# A Minibinder for a Bacterial ABC Transporter ATPase

The target is the ATPase component of an ABC-type antimicrobial peptide transport system from Bacteria.

Target sequence: MSTAVATPGVAEVPPGAEPVLETENLVKVYGRGASRFDALKGITLQIQRGESLAVVGKSGSGKSTLMHLLALLDQPSAGVVAMDGRPVSQLKAAEISQLRNERFGFVFQQFFLNPNQTVLENTVLPLKIAGVGRAERTRRGMAVLERLELADKAKNKATDLSGGQKQRVCIARALVNNPTVLFADEPTGNLDSATSAAVEDILFGLHRDEGITLVVVTHDDDLAAKCDRRVELQDGVVIADERVGTERDGARA

Starting binder sequence: MTAYEKLVKMLKNGYFELLDFIVKEFLPQKIVPKFFDVNNEQLTEKLLKAYEEHPEEFEKVFSKL

The predicted pose of the binder on its target:
């Protein structure tokens, strides 16, 4: 028993569940000598398919670093990241890039659309870069816009949209490749309370209704409370890993 | 238009967050971390330097824009 740290292991995996992402003794070090910073000090965790996970912590805790490694945006200094049971160290650089494009969606704190392009053109950008032809990317773009109640705006320019509608287009862009895992980095950090609630409804609706695995990095306790599971980082280590609402109090959103 | 010209055009038009998205979505792990925690001026400098160091990786992405 380690009484100096939070009680690990309370986030139970249902029998038969397969993790979509795993880490084993994940270490990330930046710099050398006086500039050395141990951003992660050995993180072992599993993320189950269809789970919503909040990664929380103060600035400098390692939460963004953990997300970057899980999302295959960066390489660890030591340890393993595995997707669907396969260590990514076995993949070539092009295969890793393809995996990110095909399996992951990203919603970042800053939302920007090309103001000179239509809603549809903004939505399908990832498909265009992936080389998908116009007819197919139009069909897929319209389908995701319909899911987000923006199909009637498809020919509008981004400048015609409200802030909440712009955010929905950014989410549509993250979804257009039909990802298995959606990463959201402080997704409501720049939004007023009403727009934040709308974005959260979309993200958790996707998780609930479509079974998308959702990984949210945030410092917002109310947002974290909406996830199935909460992992807290401090100084590059996991200090808590628990199911939200473990006692089933009903007061938590 | 070349990949370089497209990159410069997007930088001149101030499409920094869109560039950040494209870089993180499509460039290799050896390049992406150069762009963590940067402001727009730093992003510009780092993107141009990264293009000079890895022109083939940028061409694969920006030629399709």
């Amino acid at each position: 028993m380690s009484t100096a740290v939070a009680t690990p292991g309370v986030a139970e995996v249902p029998p038969g569940a397969e993790p979509v992402l795993e880490t084993e003794n994940l270490v990330k070090v930046y710099g050398r000598g006086a500039s050395r910073f141990d951003a992660l000090k050995g993180i072992t965790l599993q993320i189950q398919r269809g789970e919503s996970l909040a990664v929380v912590g103060k600035s400098g805790s390692g939460k963004s670093t953990l997300m970057h490694l899980l999302a295959l945006l960066d390489q660890p200094s030591a340890g393993v990241v595995a997707m669907d049971g396969r260590p990514v160290s076995q993949l070539k650089a092009a295969e890793i890039s393809q995996l990110r494009n095909e399996r992951f969606g990203f919603v970042f704190q800053q939302f920007f659309l090309n103001p000179n392009q239509t809603v549809l053109e903004n939505t399908v950008l990832p498909l265009k870069i992936a080389g998908v032809g116009r007819a197919e990317r139009t069909r897929r773009g319209m389908a995701v816009l319909e899911r987000l109640e923006l199909a009637d705006k498809a020919k509008n320019k981004a400048t015609d949209l409200s802030g909440g509608q712009k955010q929905r287009v950014c989410i549509a862009r993250a979804l257009v490749n039909n990802p298995t895992v959606l990463f959201a980095d402080e997704p409501t950090g720049n939004l007023d309370s009403a727009t934040s609630a709308a974005v959260e409804d979309i993200l958790f609706g996707l998780h609930r209704d479509e079974g998308i695995t959702l990984v949210v990095v945030t410092h917002d306790d109310d947002l974290a409370a909406k996830c199935d599971r909460r992992v807290e980082l401090q100084d590059g280590v996991v200090i808590a890993d628990e199911r939200v609402g473990t006692e089933r109090d009903g007061a938590r959103a | 238009m070349t990949a370089y010209e497209k990159l410069v055009k997007m930088l001149k038009n101030g499409y920094f967050e869109l560039l950040d998205f494209i870089v993180k979505e499509f460039l290799p792990q050896k390049i992406v971390p150069k762009f963590f925690d940067v402001n727009n001026e730093q992003l510009t400098e780092k993107l141009l330097k990264a293009y000079e160091e890895h022109p083939e990786e940028f061409e694969k992405v920006f030629s399709k824009l």

Every structure and every effect described here was computed: variants were ranked by how favorably a structure prediction model judged the interface, and no experiment has confirmed any of it.

## The binder's Y15 loop, L27 loop and helix 1

The first variant carried the mutation Y15E, in the loop just before the binder's helix 2, and it was predicted to be neutral. Y15 had rested against the target's F112, N114 and P115 and hydrogen-bonded to N114. E15 kept only a marginal contact with N114. Losing that much contact without a penalty suggests that the tyrosine's aromatic ring had added little here. The starting design remained the current lead.

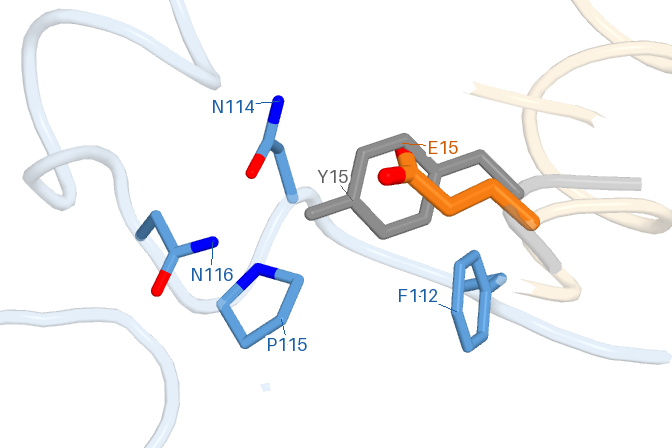
Close-up of Y15E, with the old side chain in gray, the new one in orange and the target's F112, N114, P115 and N116 in blue. Only one of the repeated predictions is pictured each time, with dashes for its possible hydrogen bonds; a bond that most other predictions lack is treated as absent in the text.

Next came L27I, in the loop that follows helix 2, and this variant ranked far worse. In the lead, L27 made one listed contact, a hydrogen bond from its backbone to the target's R100. With isoleucine, the model could no longer place the binder with confidence. Because the bond came from the backbone, the contacts do not explain why the side chain mattered. The lead was unchanged.

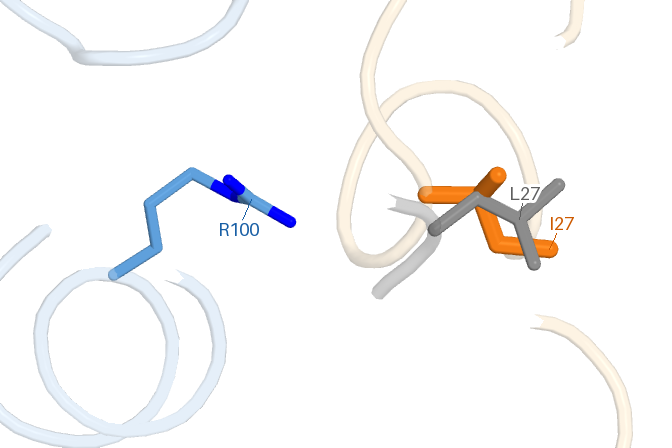
Close-up of L27I, with the target's R100 drawn.

The mutation Y4K, in the binder's helix 1, was predicted to impair binding. Y4 had no lasting contact with the target, yet the variant lost its confident placement. The contacts offer no explanation. One inference is that swapping an aromatic residue for a charged one disturbed the binder itself. The lead stood.

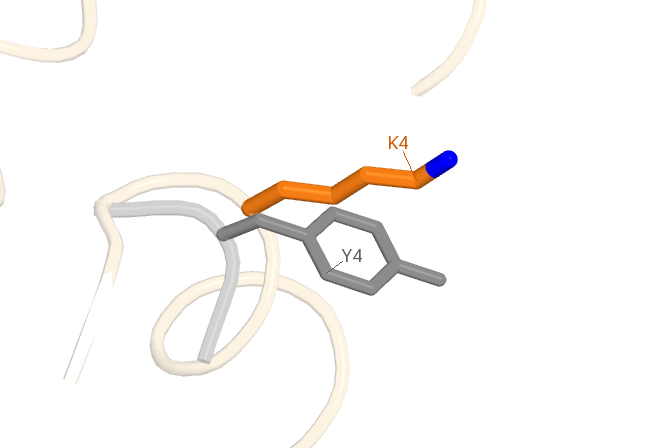
Close-up of Y4K, where no target residue is close enough to be drawn.

L27 was then changed to glutamine. L27Q was a far poorer predicted binder, and again no reliable pose emerged. Glutamine is polar where isoleucine is greasy, but both were predicted to be strongly deleterious. Together they suggest that this position needs leucine's particular shape as well as its hydrophobicity, although the contacts do not show why. The lead did not change.

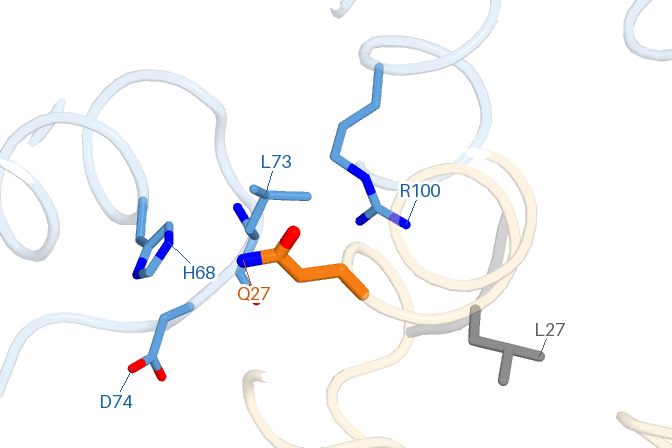
Close-up of L27Q, laid onto the earlier design's pose, with the target's H68, L73, D74 and R100 drawn.

## Helix 2, the F36 loop and helix 5

The next variant combined L18V + K24Q, both in helix 2, and was predicted to bind far worse. L18 had packed against the target's F112 and L125. K24 had lain along F108, with its backbone hydrogen-bonded to R100. Neither set of contacts could be read in the variant, whose placement was uncertain. Valine is smaller than leucine and may have filled the site less well, but the two mutations were not separated. The lead was kept.

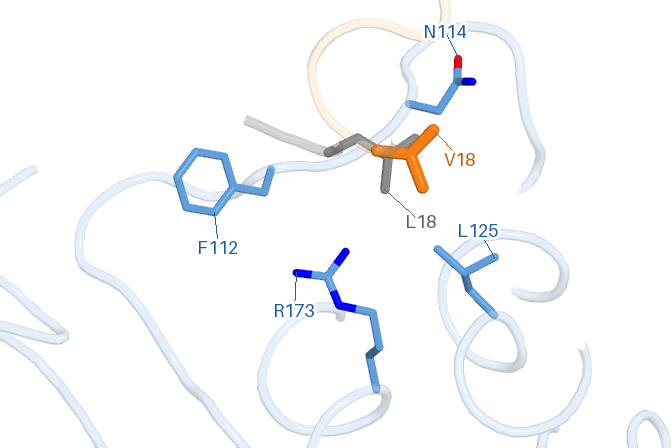
Close-up of L18V, with the target's F112, N114, L125 and R173 drawn.

E25A, also in helix 2, was predicted to be neutral. E25 had hydrogen-bonded to the target's N101 and packed against F106, whereas A25 only grazed R100 and N101. Several neighboring contacts also disappeared: Y15 with N114, L18 with L125 and F21 with P126. Since the ranking held, the glutamate's contacts were probably worth little overall, perhaps because burying its charge was costly. The lead stayed as it was.

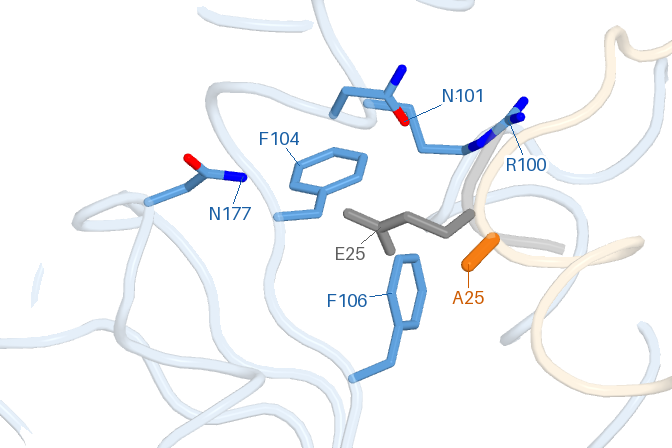
Close-up of E25A, with the target's R100, N101, F104, F106 and N177 drawn.

At F36, in the loop after helix 3, the mutation F36K ranked far worse. The phenylalanine had packed against the target's H68, L73 and D74, and with lysine the model lost its confident pose. Lysine could offer its charge to D74, but it lacks the flat aromatic surface that had covered H68 and L73, which probably mattered more. This variant was not carried forward.

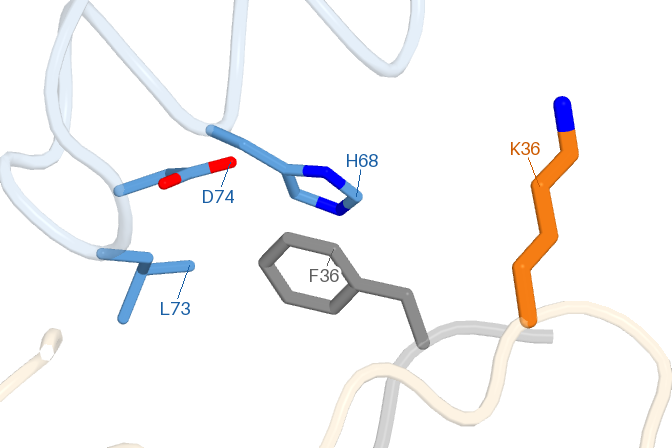
Close-up of F36K, laid onto the earlier design's pose, with the target's H68, L73 and D74 drawn.

V61I, in helix 5, was a poorer predicted binder. V61 had made only slight contact with the target's I129, and the variant had no dependable pose. Isoleucine is just slightly larger than valine, so there may have been little spare room here, though such a light contact is thin evidence. The lead held.

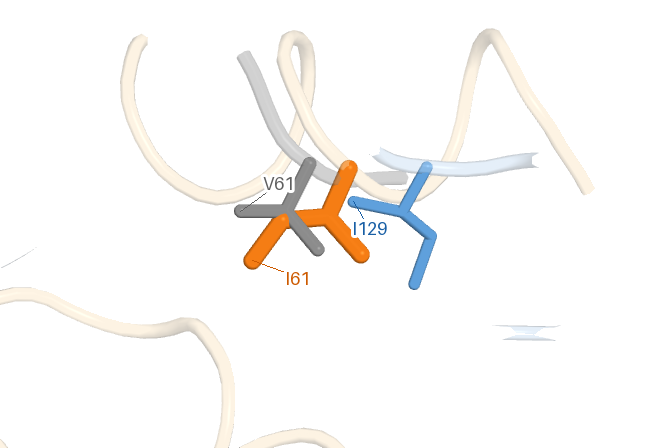
Close-up of V61I, with the target's I129 drawn.

Position 25 was changed again, this time to glutamine, and E25Q ranked better. The glutamate's hydrogen bond to the target's N101 gave way to one from the glutamine side chain to the backbone of F104, while the packing on F106 remained. Glutamine is about the size of glutamate but uncharged, so it could keep a polar contact among these aromatic residues without burying a charge. E25Q became the current lead.

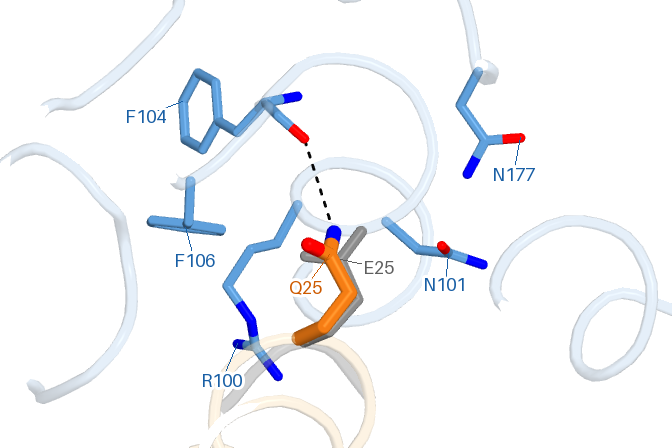
Close-up of E25Q, with the target's R100, N101, F104, F106 and N177 drawn.

## The helix 2 face toward F108, F112 and L125

The variant F21D + V32T paired a change in helix 2 with one in helix 3, and it was predicted to be strongly deleterious. F21 had packed against the target's F108, P126 and R173, and V32 against L73. Neither replacement could be placed reliably. Aspartate might have attracted R173, but it is small and charged, a poor substitute for an aromatic ring against F108 and P126. The contribution of V32T remains unknown. The lead stayed with E25Q.

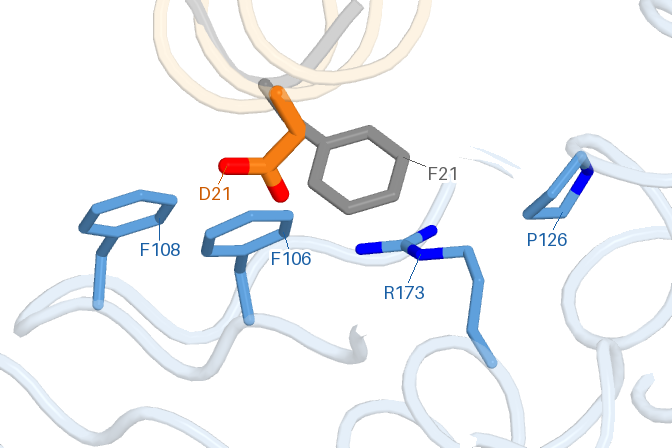
Close-up of F21D, with the target's F106, F108, P126 and R173 drawn.

Y15M + F26Y was predicted to bind worse. Y15 had packed on the target's F112 and P115 and hydrogen-bonded to N116, while M15 packed only on N114. In helix 2, Y26 kept F26's contacts with N101 and I129 but lost P126, and V61 no longer packed on I129. Tyrosine's added hydroxyl may have fitted poorly in this greasy spot, but the pair cannot be untangled. The lead was retained.

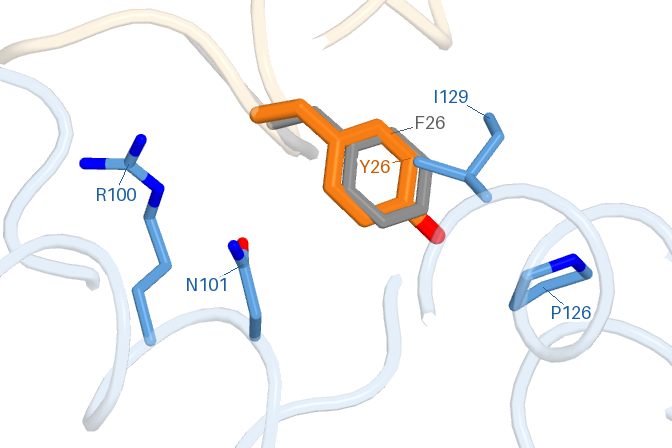
Close-up of F26Y, with the target's R100, N101, P126 and I129 drawn.

E17G + L18I, two neighboring changes in helix 2, ranked better. E17 had packed on the target's Q110 and F112, and G17 merely brushed F112. L18 had packed on F112, while I18 packed on L125. Removing a charged side chain beside F112 may have helped, as may the hydrophobic contact with L125, but the variant does not show which change mattered. Both mutations were carried forward.

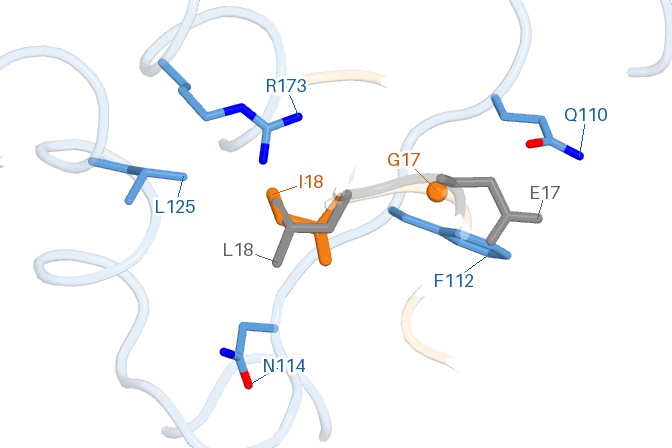
Close-up of L18I and E17G, with the target's Q110, F112, N114, L125 and R173 drawn.

D20K, in the same helix, was predicted to improve binding. D20 had made no steady contact with the target, whereas K20 packed on F112. Lysine has a long, partly greasy chain and a positive charge, both compatible with an aromatic ring, and aspartate offers neither. K20 joined the current lead.

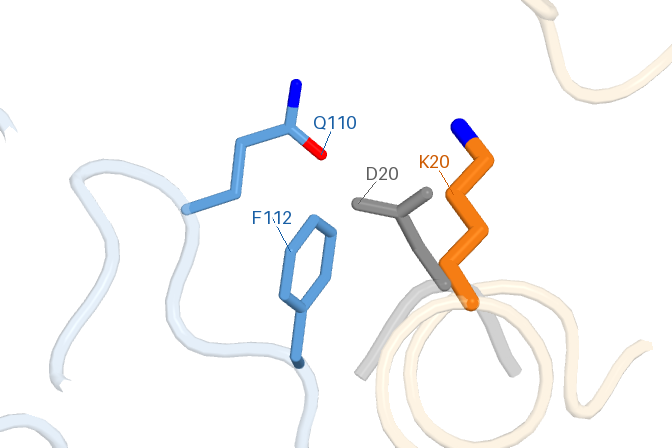
Close-up of D20K, with the target's Q110 and F112 drawn.

## Helix 5, helix 2 and the Y15 loop

P28S + K64E joined a change in the loop after helix 2 to one in helix 5, and it was a far poorer predicted binder. P28 had lightly touched the target's S97 and R100, and S28 did the same while also reaching A93. K64 had packed on I129, and E64 kept that contact and added G131. With contacts largely preserved, they do not explain so large a drop. The lead was unaltered.

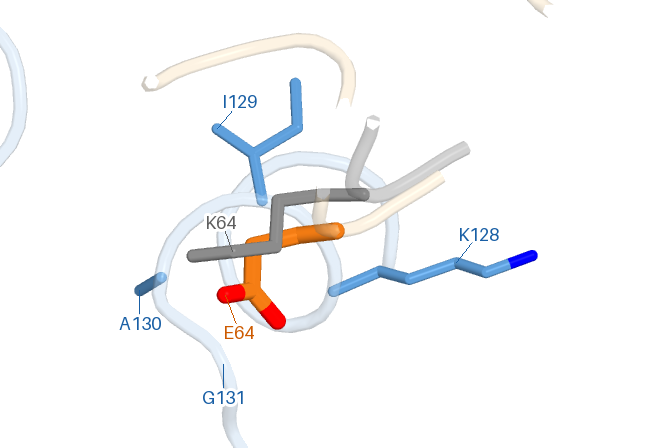
Close-up of K64E, with the target's K128, I129, A130 and G131 drawn.

F21M + V61M ranked far worse. In the lead, F21 packed on the target's F108, F112, L125 and R173, and V61 on I129. The variant had no trustworthy pose. Methionine is hydrophobic but not aromatic, so it may have been a weak replacement for F21's ring. The effect of V61M was not isolated. The lead persisted.

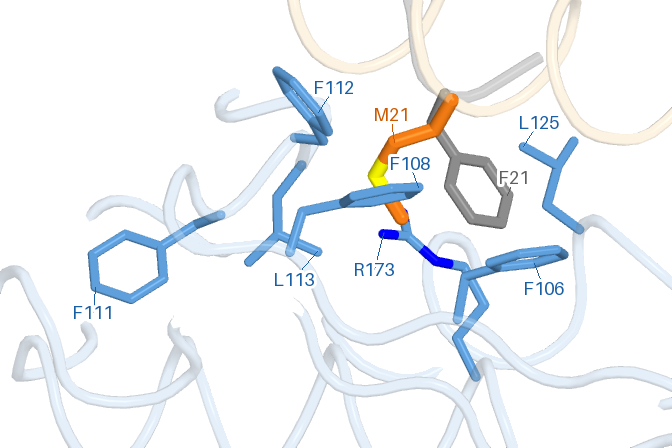
Close-up of F21M, laid onto the earlier design's pose, with the target's F106, F108, F111, F112, L113, L125 and R173 drawn.

F26G, a single mutation in helix 2, was predicted to impair binding severely. F26 had packed on the target's N101, P126 and I129, and its replacement left the binder without a confident placement. Glycine has no side chain to cover those residues, which is the likeliest reason for the loss. F26 stayed in the lead.

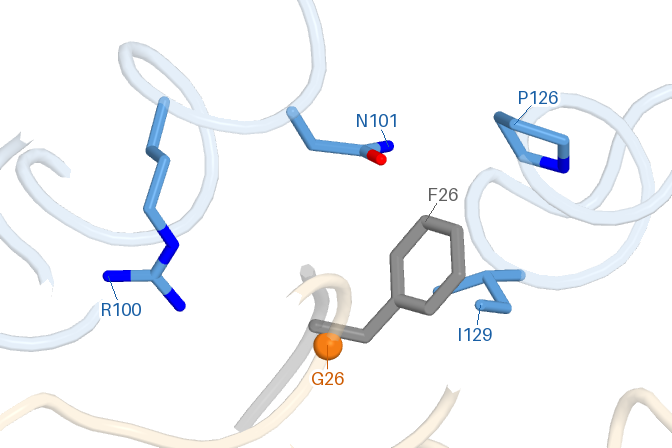
Close-up of F26G, with the target's R100, N101, P126 and I129 drawn.

G17V + K20R, both in helix 2, was predicted to bind far worse. V17 packed on the target's F112, which G17 had only brushed, and R20 packed on F112 as K20 had. F26 also gained L125. Elsewhere, however, Y15 lost N114, and both I18 and I22 lost L125. The added bulk near F112 may have cost the helix its hold on L125, though neither mutation can be blamed alone. The lead was preserved.

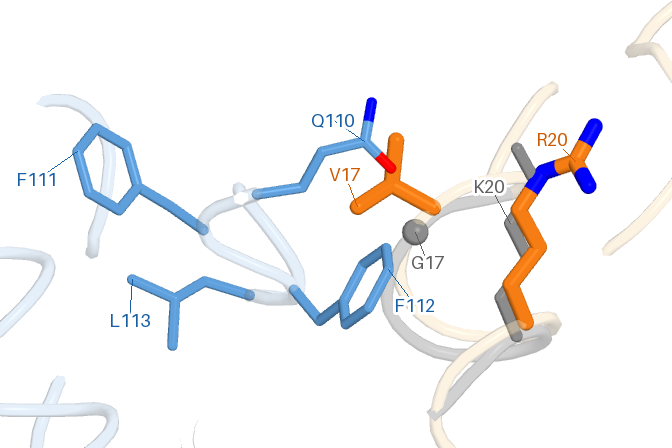
Close-up of G17V and K20R, with the target's Q110, F111, F112 and L113 drawn.

Y15N returned to the loop before helix 2 and made no appreciable difference to the predicted ranking. Y15 had packed on the target's N114 and N116, and N15 touched both only lightly. As with Y15E, the smaller contact carried no visible cost, which suggests that this edge of the interface contributes little. Y15 was retained.

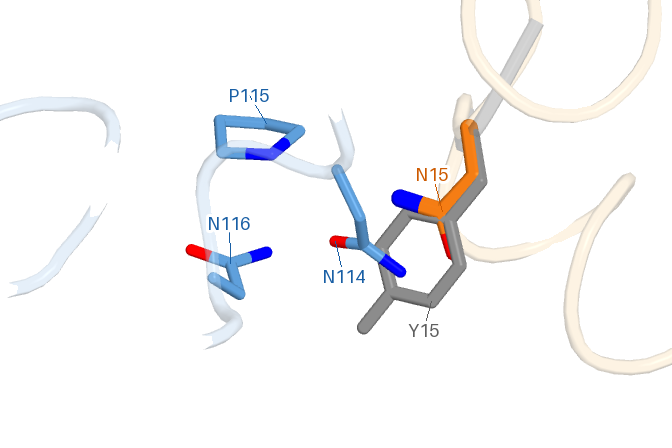
Close-up of Y15N, with the target's N114, P115 and N116 drawn.

The best design overall was therefore the one carrying E25Q, E17G, L18I and D20K, and it ranked far better than the starting design.

Final binder sequence: MTAYEKLVKMLKNGYFGILKFIVKQFLPQKIVPKFFDVNNEQLTEKLLKAYEEHPEEFEKVFSKL

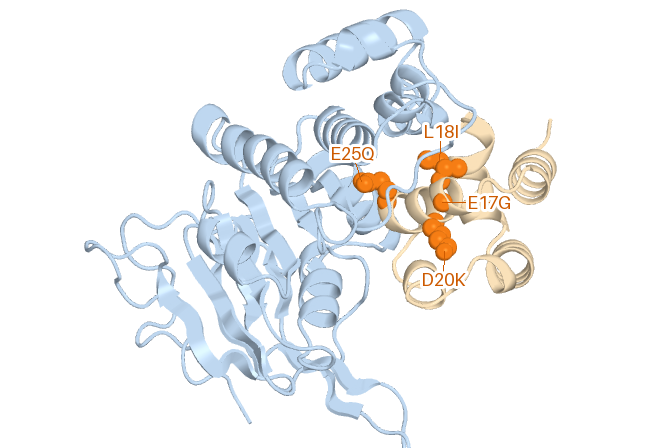
The whole final complex, with the target in pale blue, the binder in pale orange and the side chains that differ from the start as orange spheres.

## What this target wants from a binder

The predictions favor a hydrophobic helix 2 laid against the target's F108, F112, L125, P126 and I129. F26 has the clearest support, because F26G failed badly on its own. F21 probably needs its aromatic ring too, but both of its replacements were tested alongside other mutations. F36 should stay aromatic to cover H68 and L73, where lysine was predicted to be strongly deleterious.

Position 25 favors a neutral polar side chain: glutamine ranked better than glutamate, while alanine merely matched it. Lysine at position 20 suits F112. Glycine at 17 and isoleucine at 18 worked as a pair, so their separate merits are unknown.

L27 is best left alone, since both isoleucine and glutamine were heavily penalized there. V61 also looks intolerant of larger side chains, although V61M was never tested alone. Position 15 is more forgiving: glutamate and asparagine were both neutral, and methionine appeared only in a pair that ranked worse.

The main things to avoid are losing the aromatic surface at F26 or F36, and assuming that more contact means better binding. G17V + K20R packed more on F112 and still ranked far worse, while Y15 gave up contacts at no predicted cost.